Client: Which surface of the target does the binder cover?

Consultant: The target is an HTH iclR-type domain-containing protein from Enterobacterales. The two helices of this 76-residue minibinder lie across a target helix, the neighbouring strands and their loops, a surface mixing nonpolar side chains, charges and exposed backbone.

Client: Here is the target: MAKPAGKSPSAARTARILKVLSGRTNTGMTAGEIADAAGIPATRISELLDALQEEDLIIEVYTPEGSNTQRYAHSMEMLQIAYKCIREDKLIQQRLEQKQKILIAGAGK

And here is the starting binder: SEEERERRFDALMAKLQPLEDEGKAIQKQIKALPKEERAQGAHLELQAAFVDLSAQRAVVNNEVMATIAAIMEVES

Here is the predicted structure of the unmutated complex.
């Protein structure tokens, strides 16, 4: 049975696709596997995957075992988005540490 | 060092970018083939190239994941 989509059905479903792909960046998942895991009706999965591909958040991948069935995984752009948050936090920490060093140097003469 | 790990991440992303771009281009070419030609196997060389490319991507992506794990563990 399809999972309820909530207040913004397409947005919630799209977000769930990104979440269920976690940990499968090499092999990915088929559209059927994604639909089942995300609780998305089979009749709606293609349009949501197309939208995510257009935004470069997922890509098509292939495995030797997967034969002809198309699989989808997170793109490198998706990884970059997450990493930018990590990098920003480290820059903030560095600025705070430099401020503390300046204050300590001025106080300690 | 943290700077070395971040430079490695950026270098790996630069290697990953052309692999993903080329994969998209190959898939676009396959999808543009008429059904009659695909039924006769006209897509098979492109499919083999895509399989090869996906394997290359997997190797680079594994290095990306290892680099992220190292970055996430360096806080003490």

How should I read the comparisons?

Consultant: All structures and binding changes here are computed predictions, not experimental observations. Each mutant is compared with the parent sequence, meaning the best design so far.

Client: What does L16H/I71Y do?

Consultant: It ranks worse. In the parent sequence, binder L16 rests against target M76, and binder I71 against target Y83. The mutant cannot be placed reliably on the target. Disturbed nonpolar contacts may be why, but neither mutation can be singled out.

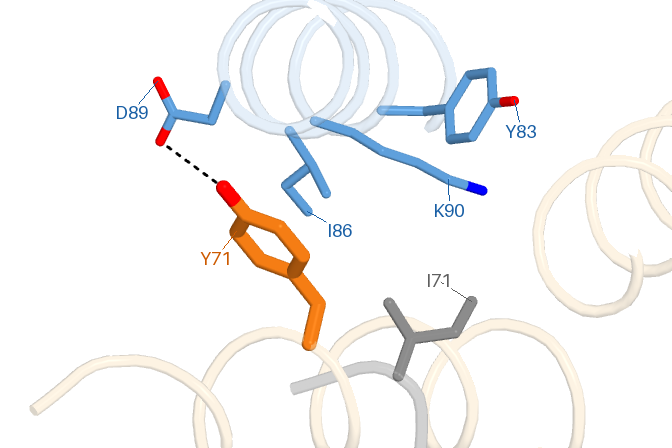
Binder mutation I71Y near target Y83, I86, D89 and K90, with the old side chain gray, the new one orange and target residues blue. Here and below, any dashes link polar atoms that lie close in one sampled model; the description keeps to bonds found in a majority of the models.

Client: And M13E/E20F?

Consultant: This pair is predicted to impair binding. It replaces a methionine touching target M76, L79 and Q80, and a glutamate hydrogen-bonded to the M76 backbone. The mutant's position is too uncertain to say what the new side chains do.

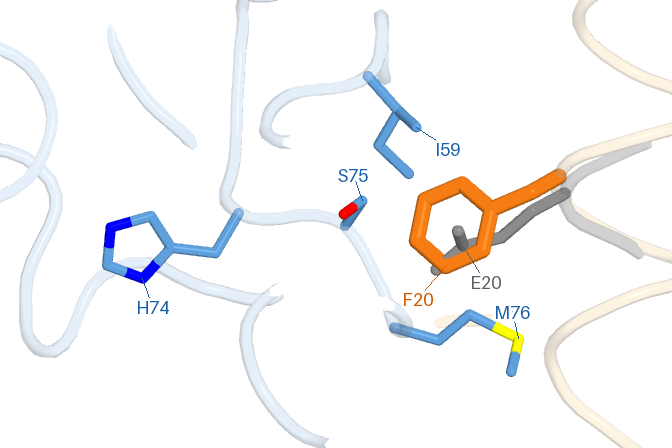
E20F beside target I59, H74, S75 and M76, with the mutant laid onto the earlier design's pose.

Client: What about P34R/N61V/E75L?

Consultant: The modelled interaction gets stronger, and this becomes the parent sequence. Where proline has no lasting contact, binder R34 forms a salt bridge with target E60 and touches Q70. Binder V61 lies against target T25 and N26, giving up asparagine's hydrogen bonds to them, while binder L75 grazes target I86. The whole binder also shifts, bringing its L16 onto target Y83 and its M13 onto target R87, so the credit cannot be divided.

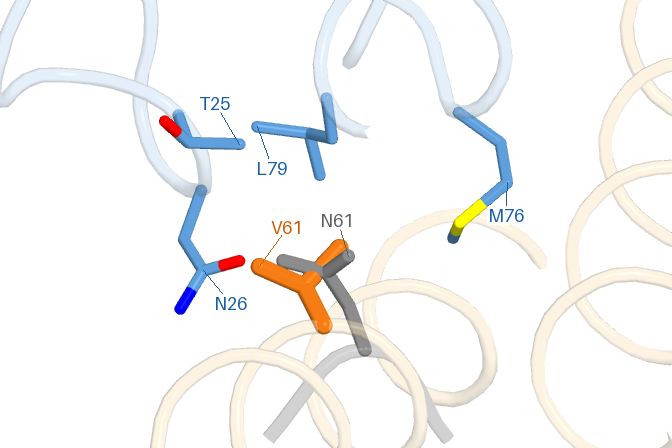
N61V among target T25, N26, M76 and L79.

Client: How does R34A/I71V fare?

Consultant: It ranks about the same, so the parent sequence stays. Alanine loses the salt bridge to target E60, and valine skims target I86 just as isoleucine does. That bridge appears dispensable here.

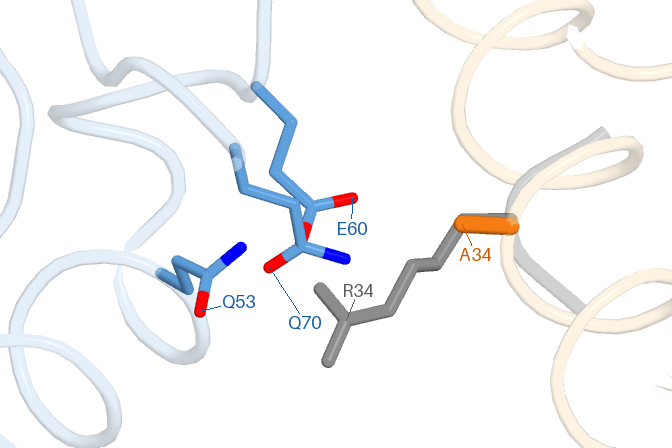
R34A near target Q53, E60 and Q70.

Client: And R34P/V51K?

Consultant: Predicted binding is essentially unchanged, and neither mutation is kept. Proline gives up target E60 and Q70, while lysine leans on target Y62, which valine only brushes. The binder shifts and recovers some starting contacts, so gains and losses may cancel.

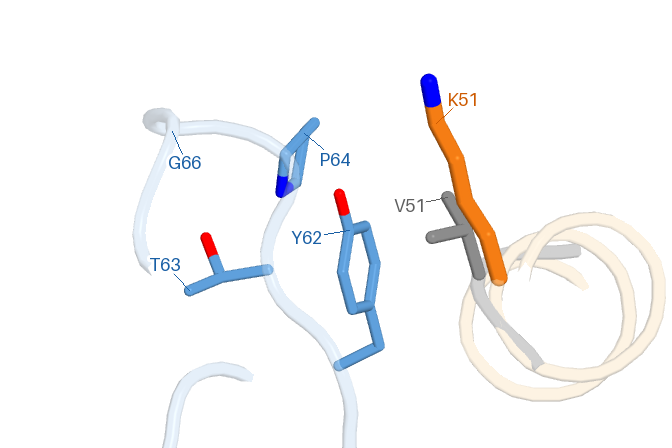
V51K beside target Y62, T63, P64 and G66.

Client: What happens with F50W/V51E?

Consultant: It is predicted to improve binding, and both mutations carry forward. In the parent sequence, binder F50 touches only target Y62. Tryptophan spreads over target E60, V61, Y62 and Q70, and its ring NH can supply the new hydrogen bond to the E60 backbone. Binder E51 settles against Y62, and binder R38 gains a salt bridge to E60. Fuller coverage of this strand and loop plausibly explains the gain.

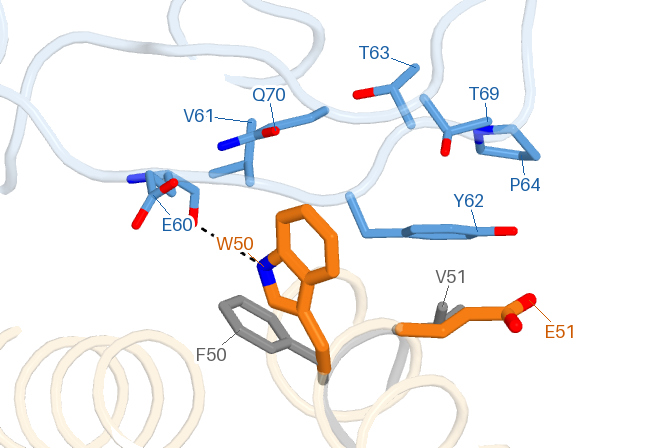
F50W/V51E with target E60, V61, Y62, P64 and Q70.

Client: What about Q27S/R57I?

Consultant: That mutant ranks far worse. Binder R57 hydrogen-bonds to the backbone of target T25 and H74 while lying across target I59 and V61. Binder Q27 bonds to target E77 and the M76 backbone. No dependable arrangement emerges for the mutant, but isoleucine's side chain cannot hydrogen-bond and serine is short, so two anchors are probably lost together.

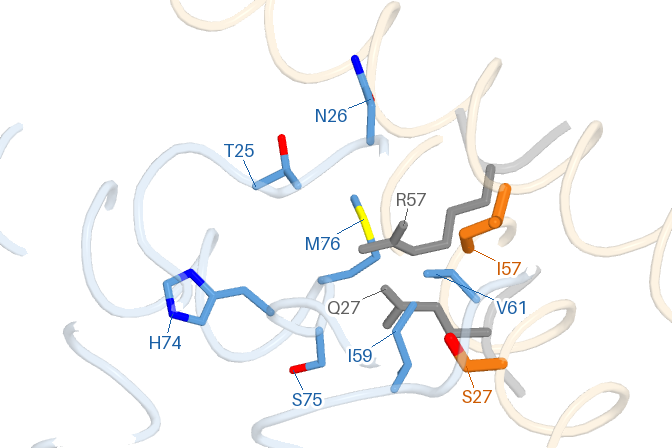
Q27S/R57I with target T25, I59, V61, H74 and M76.

Client: And E20F/Q27D?

Consultant: This is expected to be a stronger binder, and it becomes the parent sequence. Binder F20 trades glutamate's hydrogen bonds with target Q80 and Y83 for contact with M76, L79, Q80 and Y83, a largely nonpolar patch suited to a ring. Binder D27 keeps the bond to the M76 backbone, and binder K24 gains a salt bridge to target E77. E20F also appears in the lower-ranked M13E/E20F, so its partner mutation or the binder's shifted position may matter.

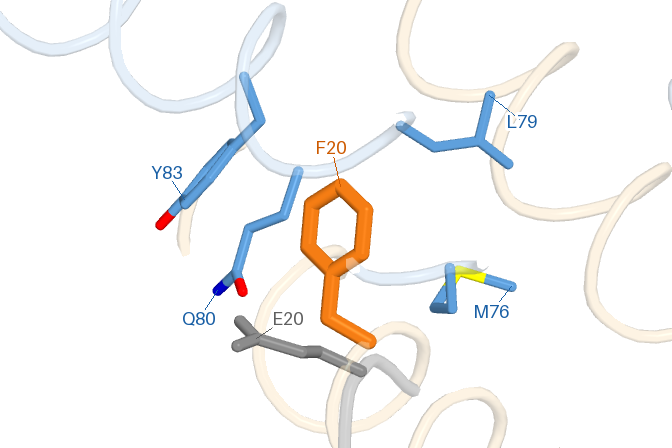
E20F among target M76, L79, Q80 and Y83.

Client: What does K31Y/E51Y change?

Consultant: The ranking hardly moves, and the parent sequence stands. Binder Y31 touches target Q53 but loses lysine's bond to that backbone and its salt bridge with target D56. Binder Y51 reaches target P64 as well as Y62, perhaps compensating.

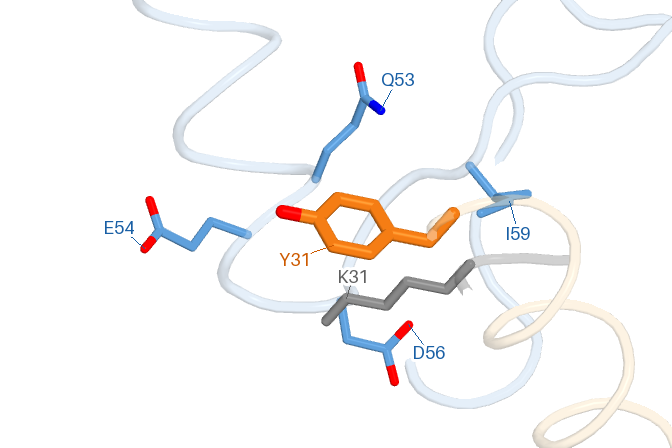
K31Y near target Q53, E54, D56 and I59.

Client: And E51K/M65F?

Consultant: It is expected neither to help nor to hurt, and is set aside. Binder residue 51 still touches target Y62, and residue 65 still meets target T25 and L79. The tolerated reversal suggests that charge matters little at 51.

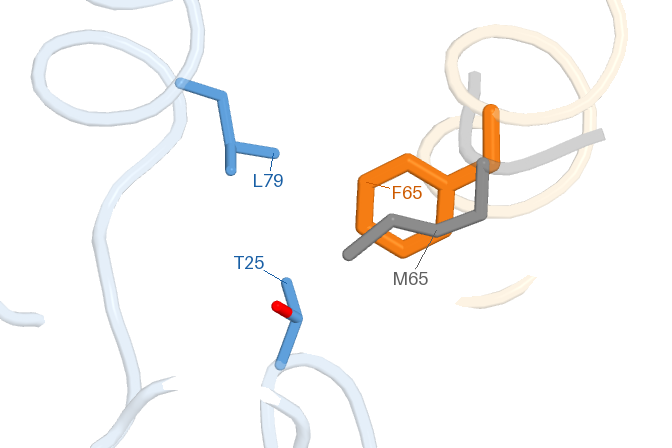
M65F beside target T25 and L79.

Client: How about F20E/D27E/R57Q?

Consultant: The modelled interaction gets much weaker. Binder E20 hydrogen-bonds to target Q80 and Y83 but leaves M76 and L79. Binder Q57 loses arginine's bonds to the backbone of target T25 and H74. Binder E27 keeps its backbone bond, so the other two mutations are the likelier causes.

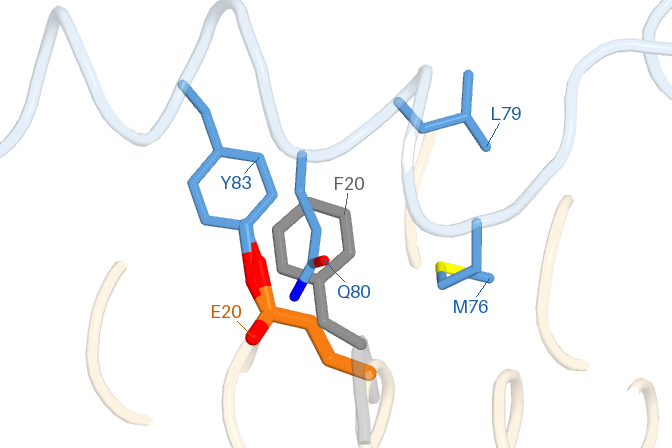
F20E with target M76, L79, Q80 and Y83.

Client: And F20D/I30N?

Consultant: It is expected to hurt binding. Aspartate bonds to target Q80 but lacks the ring's contact with M76 and L79, while asparagine only skirts target I59, where isoleucine sits snugly. Both exchange nonpolar contact for polarity, a probable cost.

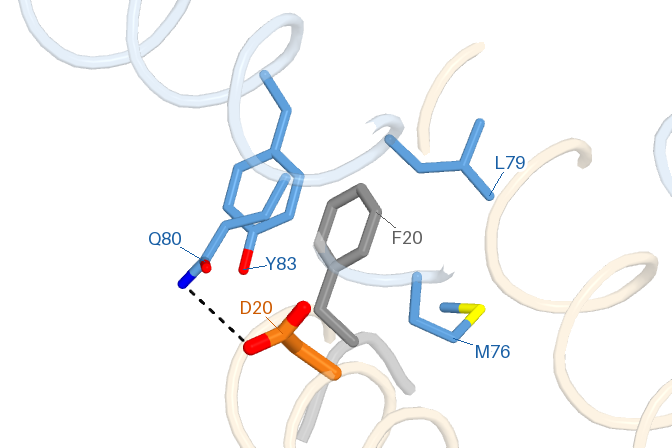
F20D with target M76, L79, Q80 and Y83.

Client: What comes of M13E/M72D?

Consultant: It ranks better and becomes the parent sequence. Binder M13 simply rests against target Y83 and R87, whereas glutamate hydrogen-bonds to the tyrosine and forms a salt bridge with the arginine. Binder D72 has no steady partner here, though binder I68 and I71 gain contact with Y83. In the starting design, where M13E/E20F ranks worse, position 13 faces target M76 and L79. Its more polar surroundings now may be why a charge fits.

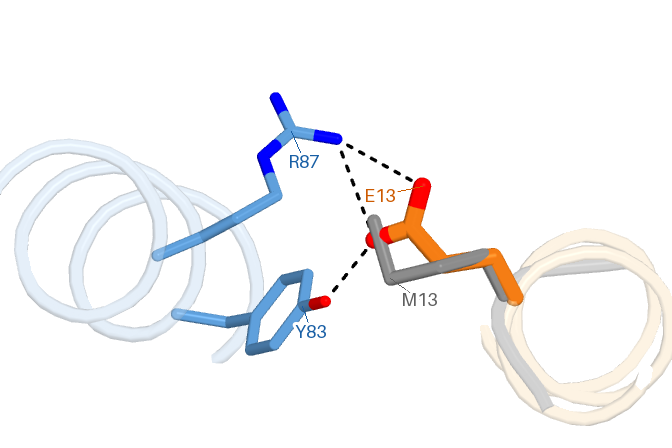
M13E beside target Y83 and R87, with the old binder laid onto the new pose.

Client: And F20E/D72P?

Consultant: This is expected to be a far weaker binder. Glutamate keeps only target Q80 from the patch that phenylalanine covers. Neither side chain at binder position 72 holds the target, but proline may distort the second helix, so both mutations could contribute.

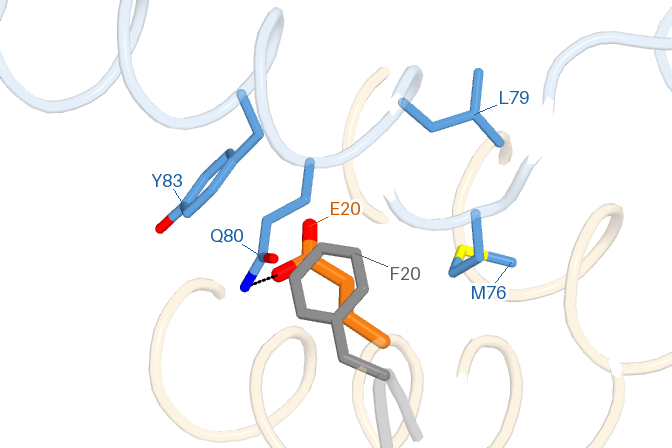
F20E near target M76, L79, Q80 and Y83.

Client: What about L16D/F20Y?

Consultant: It is predicted to impair binding. Binder D16 swaps leucine's contact with target Y83 for a salt bridge to R87. Binder Y20 keeps target M76 and Q80 but loses L79 and Y83, and binder E13 loses its bond to Y83 too. The new bridge apparently cannot make up for uncovering that tyrosine.

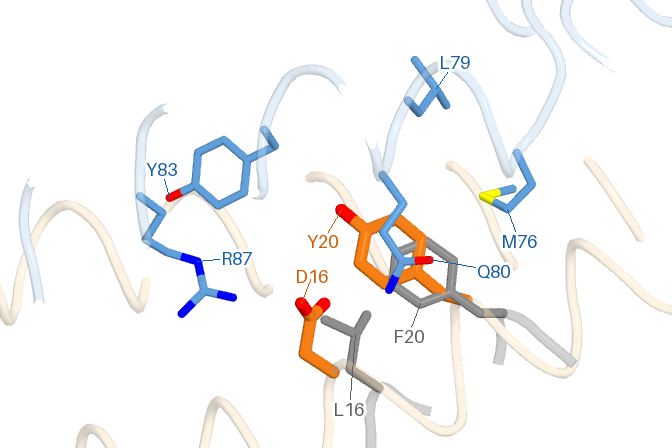
L16D/F20Y with target M76, L79, Q80, Y83 and R87.

Client: And E13D/G23N/I71Y?

Consultant: That ranks far worse. Binder D13 retains glutamate's contacts, binder N23 presses on target M76 where glycine hardly reaches, and binder Y71 meets target K90 instead of Y83. Binder F20 loses target L79. Asparagine may crowd this patch, but the contacts do not clearly explain so large a drop.

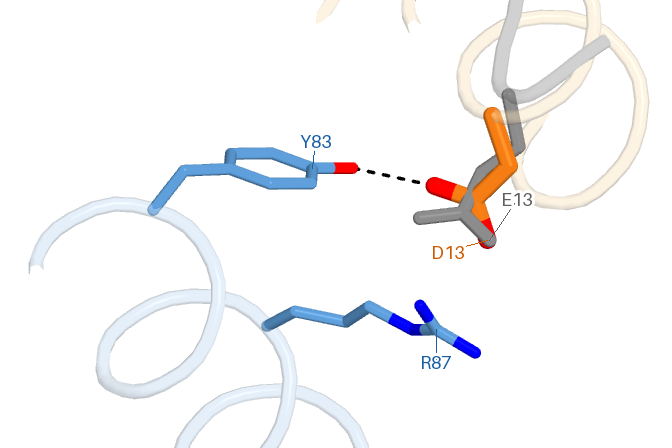
E13D beside target Y83 and R87.

Client: How does F9W/R38S do?

Consultant: The modelled interaction is about as strong as before, so the parent sequence is retained. Tryptophan reaches target L91 and Q94, whereas phenylalanine only grazes Y83 and R87. Possibly offsetting that, the salt bridges from binder R38 to target E60 and from binder E13 to target R87 disappear.

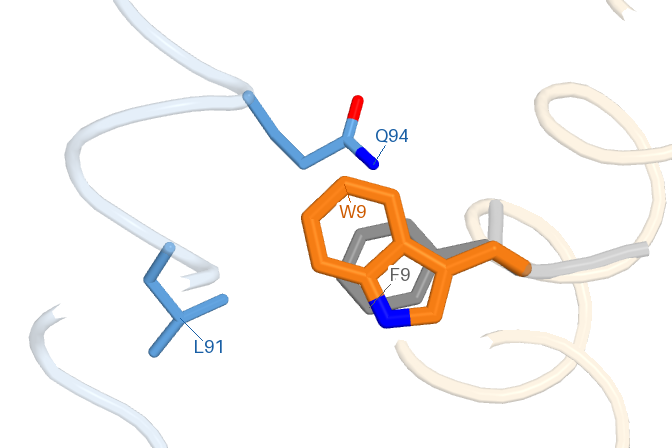
F9W near target L91 and Q94, with the old binder laid onto the new pose.

Client: And P18F/W50F/A58S?

Consultant: It is predicted to improve binding and becomes the parent sequence, though the contacts do not show why. Binder F50 still covers target E60, V61 and Y62 without tryptophan's backbone bond. Binder residue 18 stays off the target, residue 58 only brushes target N26 either way, and binder R34 gains a hydrogen bond to target Q70. Removing a proline may steady the first helix, but no mutant isolates that.

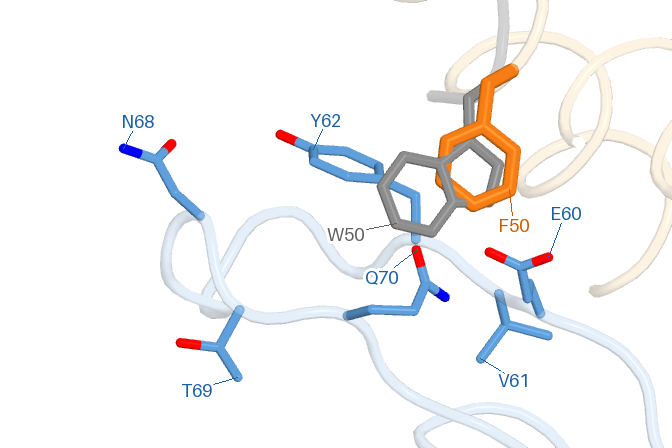
W50F with target E60, V61, Y62 and Q70.

Client: What does Q47H/F50Q do?

Consultant: It ranks worse and is not kept. Binder Q50 hydrogen-bonds to target Y62 but loses the ring's contact with target E60 and V61, and binder R38 loses its salt bridge. Binder residue 47 scarcely meets Y62 in either form, so the missing ring is the likelier cause.

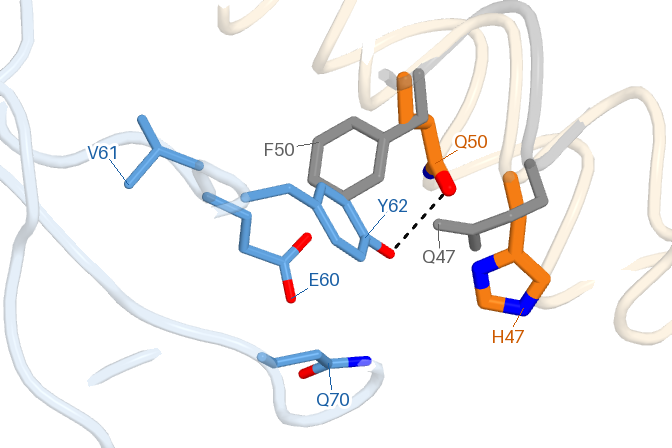
Q47H/F50Q with target E60, V61, Y62 and Q70.

Client: Which design is best overall?

Consultant: The one that P18F/W50F/A58S produces: SEEERERRFDALEAKLQFLFDEGKAIDKQIKALRKEERAQGAHLELQAAFEDLSAQRSVVVNEVMATIAAIDEVLS

It differs from the start by M13E/P18F/E20F/Q27D/P34R/V51E/A58S/N61V/M72D/E75L and ranks far better, with a confidently predicted interface.

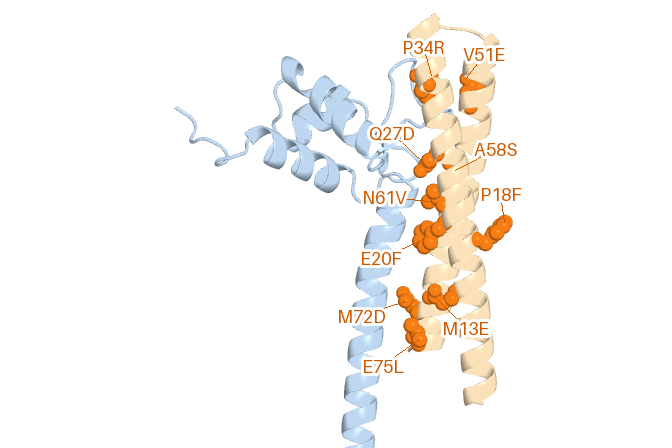
The whole final complex, with the target pale blue, the binder pale orange and side chains that differ from the start as orange spheres.

Client: So what does this target want from a binder?

Consultant: The predictions favor two aromatic anchors: phenylalanine at binder position 20, over target M76, L79, Q80 and Y83, and phenylalanine or tryptophan at 50, over target E60, V61 and Y62. They also favor side chains that hydrogen-bond to the target's backbone, with binder R57 reaching T25 and H74 and binder D27 reaching M76. Around these, the best design keeps nonpolar L16 on target Y83 and I30 on target I59, and sets an acidic E13 against target Y83 and R87. Binder positions 34 and 51 look tolerant.

The predictions disfavor acidic residues at binder position 20 once it faces that patch, polar replacements at 16, 30 and 50, and losing arginine at 57. Extra bulk at 23, tyrosine at 71 and proline at 72 are also suspect. Because the mutations come in groups, each preference is an inference, and it can change when the binder shifts on the target.